A surface made mostly of loops poses an awkward chemical problem: greasy side chains sit beside exposed backbone groups, and a binder has to cover the former while offering hydrogen bonds to the latter. A 73-residue minibinder faced such a site on a bacterial type IV toxin-antitoxin system AbiEi family antitoxin domain-containing protein.

Target sequence: MSTIQDDILARIRGQGRGKVFTPKDFLDLGSRDAADQSLSRLVKGGEIQRLGRGLYHYPRMNERLGIPLGPDLDEIAEALGRQTGSRVVPSGAVAANRLGLSTQVPAKPVYLTDGRTRQVRVGSTLFQIRHAPPKELPVGSRTGAMVFQALRHLGQAAVDDQVVARLRQALSLEQRQKLLRDAQYTTDWMAAVVRQIAQQEVDEVSHG

Starting binder: MKDDMSTEEKRRFLVRFFGLTVAEADAAIAAFESLRSGEDAPLPPNPLMSQYIFLLMNASPETMKKIREAAER

Predicted complex (target, then binder):
Amino acid sequence: MSTIQDDILARIRGQGRGKVFTPKDFLDLGSRDAADQSLSRLVKGGEIQRLGRGLYHYPRMNERLGIPLGPDLDEIAEALGRQTGSRVVPSGAVAANRLGLSTQVPAKPVYLTDGRTRQVRVGSTLFQIRHAPPKELPVGSRTGAMVFQALRHLGQAAVDDQVVARLRQALSLEQRQKLLRDAQYTTDWMAAVVRQIAQQEVDEVSHG
Amino acid sequence: MKDDMSTEEKRRFLVRFFGLTVAEADAAIAAFESLRSGEDAPLPPNPLMSQYIFLLMNASPETMKKIREAAER
Repeated sequence: MSTIQDDILARIRGQGRGKVFTPKDFLDLGSRDAADQSLSRLVKGGEIQRLGRGLYHYPRMNERLGIPLGPDLDEIAEALGRQTGSRVVPSGAVAANRLGLSTQVPAKPVYLTDGRTRQVRVGSTLFQIRHAPPKELPVGSRTGAMVFQALRHLGQAAVDDQVVARLRQALSLEQRQKLLRDAQYTTDWMAAVVRQIAQQEVDEVSHG
Repeated sequence: MKDDMSTEEKRRFLVRFFGLTVAEADAAIAAFESLRSGEDAPLPPNPLMSQYIFLLMNASPETMKKIREAAER
């Protein structure tokens, strides 16, 4: 018979290293107090890391040194959104950098939310979570949100064949299919760009 | 907080344990210094780079000691 702590750990391990969790992610398994206690015990036992109030991380490890690697900043931001039942998406600048369309890494990453504006410090990083109107918050998948934020940041005039090619390289086939589905919720010009990104290459004359 | 590692120690660490080229390591070190000072930084695309930077910015003195010792071997 498994405890709530065992069930939480199994879920964390099943989702894989690099993920960020909140107690709210486990309320299907038990009460908030039980989830809090379980996560606290898992931290003390060395199974996971605490990143801050209500934030936990199952870190990837550098095998040669046995030290934990830091979390993905986007995972932290999304977990912060889940804490309050709100959506959180990257700003255009963050998204453009994540997709390789900009080499500029923001010192103070900005994320947009349908929740309240706030700043949250996790380690030495200050996350700026800014309320935005619904039209600035893409509907759909994480992949779609990232791409549409980046495209909006660049602007239509800056999106040429080189940008499309880079996005094809950055996105898996599965991610491109998700993006196609999300395009029904975007502007005409972004939908056209998405169709170019997701366009499957026509096979050349088969194997002459 | 305080960063006791020299540029050379950081370079050795990033090259040996994260598989970066010398050029990539130097770019990451420059980006780390800019981000610490609150300035945006140019950085070549690397899917794990935010994780490396978060580690460097937030490492405890104990973890920094392990990193420094590894870089000296």

All structures and binding outcomes here were computed, and none was checked by experiment. Each variant was built on the reference, the best design up to that point. Residues belong to the binder unless identified as the target's.

## Variant 1: Asp40Gln

Asp40, in the loop between binder helices 2 and 3, lay against target Pro106 and hydrogen-bonded to the backbone of target Ala107. Asp40Gln was predicted to bind worse. It gave no reliable pose, but the longer, neutral side chain may have suited that bond poorly.

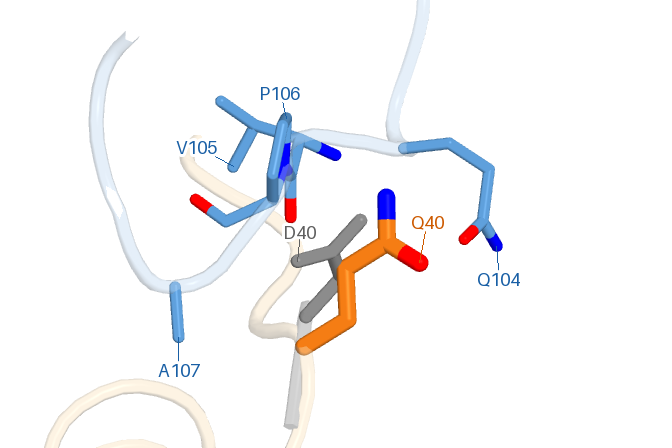
Asp40Gln, with the old side chain in gray, the new one in orange and target Gln104 through Ala107 in blue. The close-ups each come from a single predicted structure, whose polar contacts are dashed; the text goes by what most predictions agree on, which may be fewer bonds.

## Variant 2: Glu39Met and Pro42Val

In the same loop, Glu39 grazed target Ala107, and Pro42 brushed target Thr103 and Gln104. The pair of substitutions came out behind in the prediction. The binder could not be placed with confidence, so contacts offered no explanation.

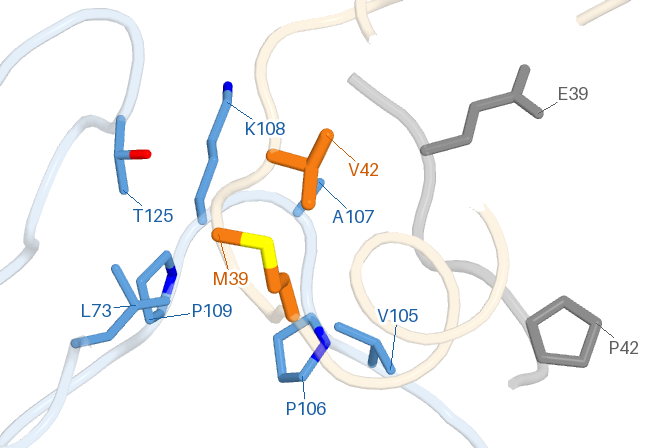
Glu39Met and Pro42Val overlaid on the reference pose, near target Val105 through Pro109.

## Variant 3: Lys2Phe and Leu43Phe

Lys2, near the N-terminus, had no lasting target contact. Loop residue Leu43 paired its backbone with target Thr103 and rested on target Val105. This variant was a better predicted binder and became the reference. Phe43 kept both interactions, while Phe2 stayed uninvolved. Gln51 gained a backbone hydrogen bond to target Gly70, Tyr52 replaced Phe18 against target Leu69, and Ala70 left target Leu65. The ring at position 43 may have covered the valine better, though neither substitution was tested alone.

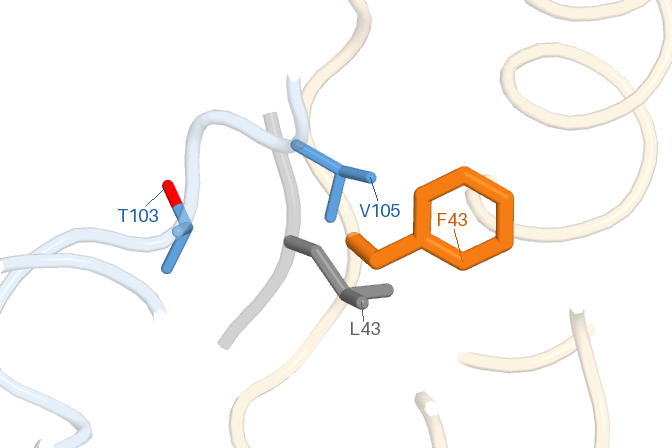
Leu43Phe beside target Thr103 and Val105.

## Variant 4: Glu39Asp and Phe54Ile

Glu39 lightly touched target Ala107, while Phe54, in helix 3, nestled against target Leu51, Gly70 and Pro71. Together the substitutions were predicted to be very damaging, and no dependable pose emerged. Isoleucine perhaps could not fill the ring's space, although Asp39 may also have contributed.

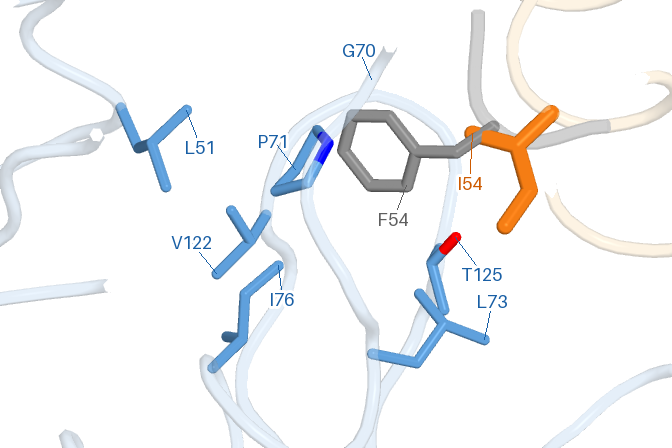
Phe54Ile among target Leu51, Gly70, Pro71, Leu73 and Ile76.

## Variant 5: Phe13Tyr and Ala41Phe

Phe13, in helix 1, leaned on target Leu65, and loop residue Ala41 shared a backbone hydrogen bond with target Val105. Predicted binding was far worse, with the binder's placement uncertain. A bulky ring might have crowded the backbone pairing, or the added hydroxyl might have suited its greasy neighbor poorly.

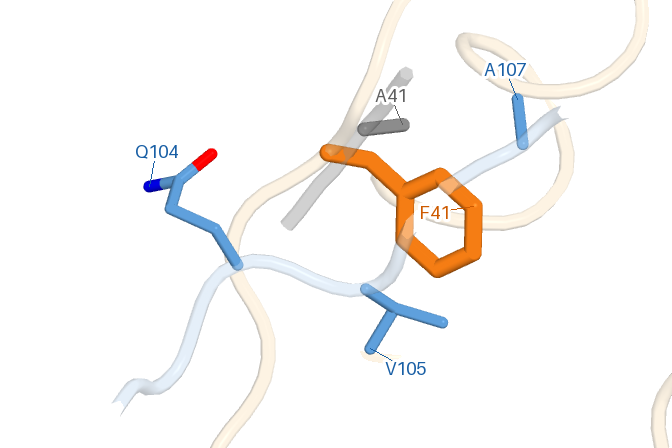
Ala41Phe near target Gln104, Val105 and Ala107.

## Variant 6: Pro45Arg

Loop residue Pro45 sat against target Thr103. Arginine here was predicted to be advantageous and was carried forward. It preserved that contact and added a hydrogen bond to the backbone of target Gly100. The new bond plausibly outweighed repulsion from nearby target Arg166.

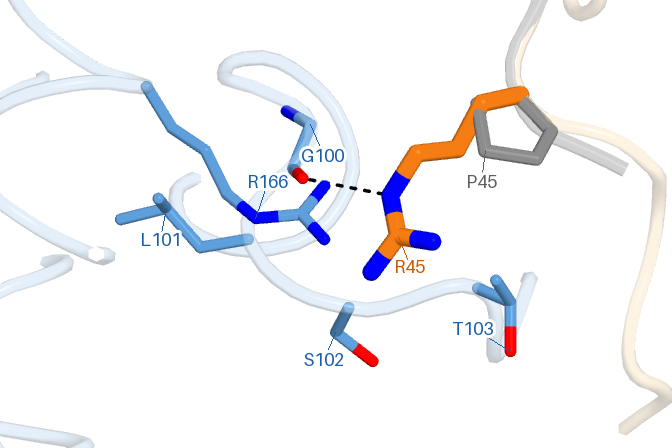
Pro45Arg with target Gly100, Thr103 and Arg166.

## Variant 7: Met57Asn and Ile67Tyr

Met57, in helix 3, skimmed target Ser124, and binder Ile67, in helix 4, just reached the target's own Ile67. The result was a poorer predicted binder. Asn57 made a backbone hydrogen bond to target Ser124, while Tyr67 met target Ile67 and bonded to the backbone of target Pro68. However, Phe13, Phe54 and Lys66 lost their packing against target Leu65, Gly70 and Ile67, respectively, which may have cost more than the bonds returned.

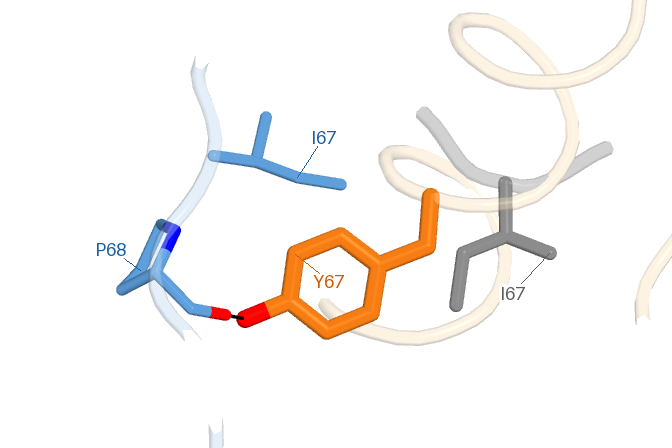
Binder Ile67Tyr beside target Ile67 and Pro68.

## Variant 8: Asp40Met and Leu55Phe

Asp40 still engaged target Pro106 and Ala107, while Leu55, in helix 3, loosely bordered target Ile67 through Gly70. This variant fell far behind in the prediction and lacked a trustworthy pose. Methionine probably could not replace aspartate's hydrogen bond, and Phe55 may have added crowding.

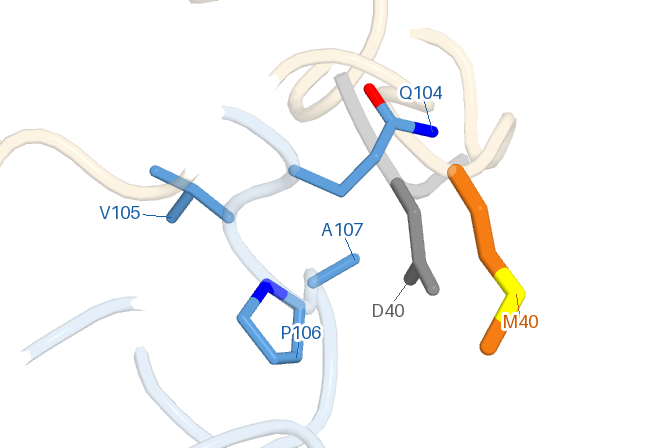
Asp40Met superimposed on the reference pose, with target Gln104 through Ala107.

## Variant 9: Phe43Leu and Gln51Arg

Phe43 contacted target Thr103 and Val105. Gln51, in helix 3, touched target Gly70 and Asp72, pairing backbones with the glycine. The combination was predicted to bind much worse. Leu43 retained its partners, and Arg51 formed a salt bridge with target Asp72, but lost the backbone bond and approached target Arg60. That loss, charge repulsion or the missing ring could each have offset new contacts, including those made by Met57 and Ala70.

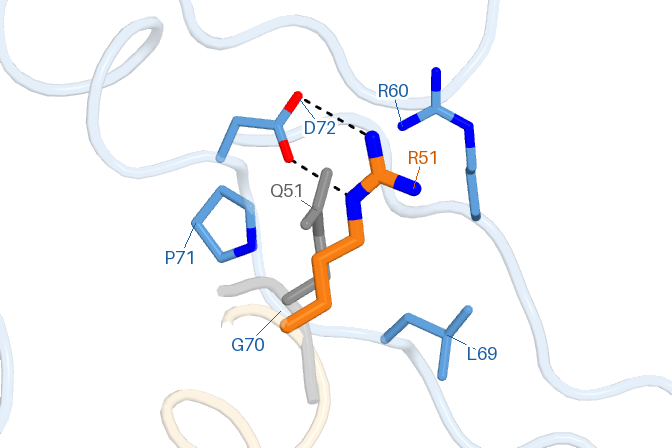
Gln51Arg with target Arg60, Gly70 and Asp72.

## Variant 10: Pro42Ala and Thr63Ile

Loop residue Pro42 rested on target Gln104, and Thr63, in helix 4, on target Ile67. The variant came out ahead in the prediction, becoming the reference. Ala42 now met target Thr103, Ile63 spanned target Ile67 and Pro68, and Tyr52 gained a hydrogen bond to target Asn62. A more pliable loop or broader hydrophobic coverage could have been responsible.

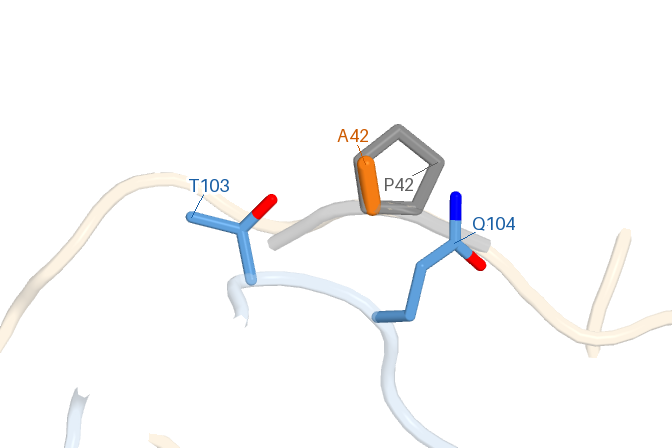
Pro42Ala next to target Thr103 and Gln104.

## Variant 11: Ala41Ser and Gln51Ser

Ala41 and Gln51 paired backbones with target Val105 and Gly70, respectively. Two serines made a far poorer predicted binder. Both bonds survived, Ser51 added another to the glycine's backbone, and Ala42 slipped off target Thr103. These modest changes did not explain so large a drop.

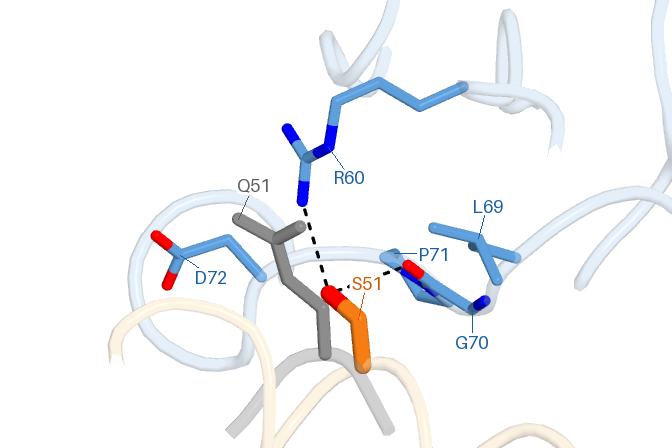
Gln51Ser near target Arg60 and Leu69 through Asp72.

## Variant 12: Phe43Met

Phe43 bonded to the backbone of target Thr103 and covered target Val105. Methionine was predicted to be damaging. The backbone bond remained, but packing on the valine disappeared, as did the contacts of Ala42 with target Thr103 and Tyr52 with target Asn62. This lone substitution suggested that the rigid ring supported the interface better than a flexible chain.

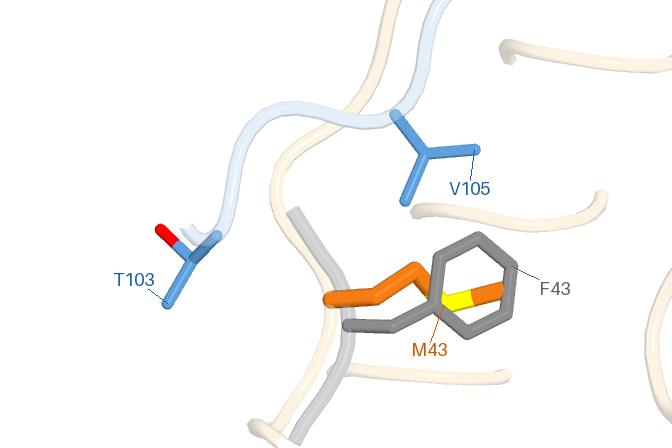
Phe43Met alongside target Thr103 and Val105.

## Variant 13: Gln51Tyr and Asn58Phe

In helix 3, Gln51 paired with target Gly70, while Asn58 touched target Gly123 and hydrogen-bonded to both backbone and side chain of target Ser124. The prediction put this variant far behind, without a credible pose. Phenylalanine cannot make asparagine's side-chain bonds, a likely cost that could not be separated from the effect of Tyr51.

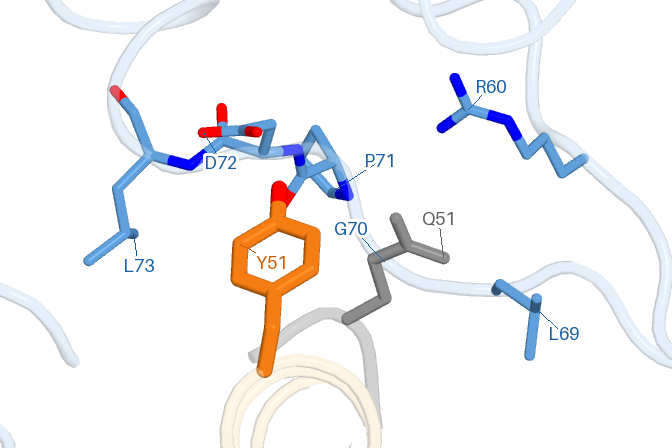
Gln51Tyr laid onto the reference pose, near target Arg60 and Leu69 through Leu73.

## Variant 14: Phe17Asp and Asp40Gln

Phe17, in helix 1, lay across target Arg64 and Leu65, and Asp40 held target Pro106 and Ala107. This design was predicted to bind far worse. Asp17 gained a salt bridge to target Arg64 and a backbone bond to target Asn62. Gln40 touched target Gln104 and Pro106 but lacked the bond to target Ala107, while Arg45, Tyr52 and Ile53 also lost contacts. Since Asp40Gln had fared worse alone, it probably bore part of the blame.

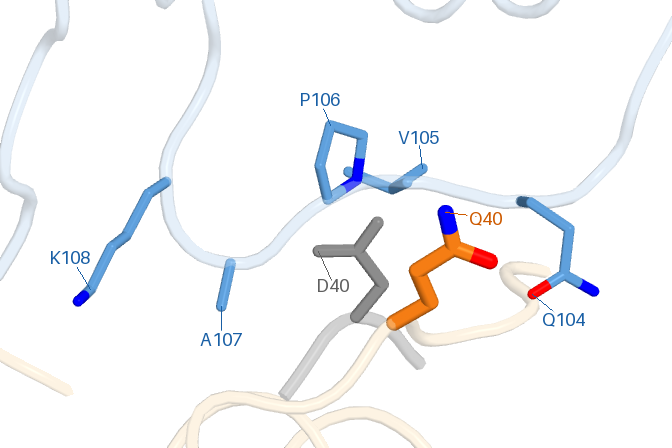
Asp40Gln with target Gln104 through Lys108.

## Variant 15: Arg16Pro and Leu55Val

Arg16, in helix 1, made a backbone hydrogen bond to target Arg64, and Leu55 grazed target Ile67, Pro68 and Gly70. The pair was predicted to bind better and was kept. Pro16 had no persistent contact and Val55 remained peripheral. Tyr52 settled onto target Ile67 as binder Ile67 left it, and Ile53 left target Val105. The smaller valine may have let Tyr52 move in, or removing arginine may have eased repulsion near target Arg64.

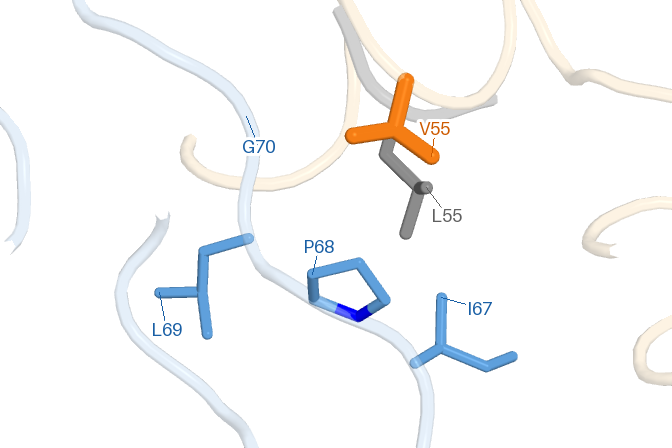
Leu55Val beside target Ile67 through Gly70.

## What this target wants

Variant 15 was the best design overall and was predicted to bind far better than the start. It carried Lys2Phe, Arg16Pro, Pro42Ala, Leu43Phe, Pro45Arg, Leu55Val and Thr63Ile.

Final binder: MFDDMSTEEKRRFLVPFFGLTVAEADAAIAAFESLRSGEDAAFPRNPLMSQYIFVLMNASPEIMKKIREAAER

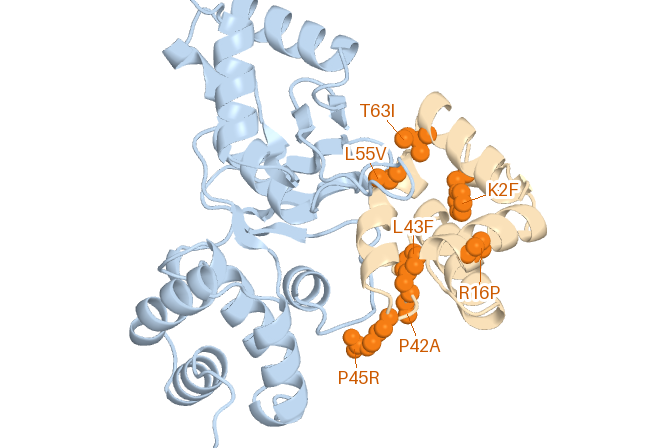
The final complex, with the target in pale blue, the binder in pale orange and side chains that differ from the start as orange spheres.

The predictions favored a binder loop that paired backbones with target Thr103 and Val105. Single substitutions gave the clearest preferences: a short hydrogen-bond acceptor, aspartate, at position 40 for target Ala107; an aromatic ring at 43 over target Val105; and arginine rather than proline at 45, reaching target Gly100.

Elsewhere, the final model placed Phe17, Tyr52 and Ile63 against the greasy loop around target Ile67, Phe54 against target Pro71, Leu73 and Ile76, and the polar amide of Asn58 at target Ser124. Paired substitutions argued, less firmly, for keeping small Ala41, neutral Gln51, aromatic Phe17 and Phe54, and Asn58. The predictions generally disfavored trading established packing or backbone bonds for new polar contacts: several variants gained a salt bridge or hydrogen bond and still came out behind.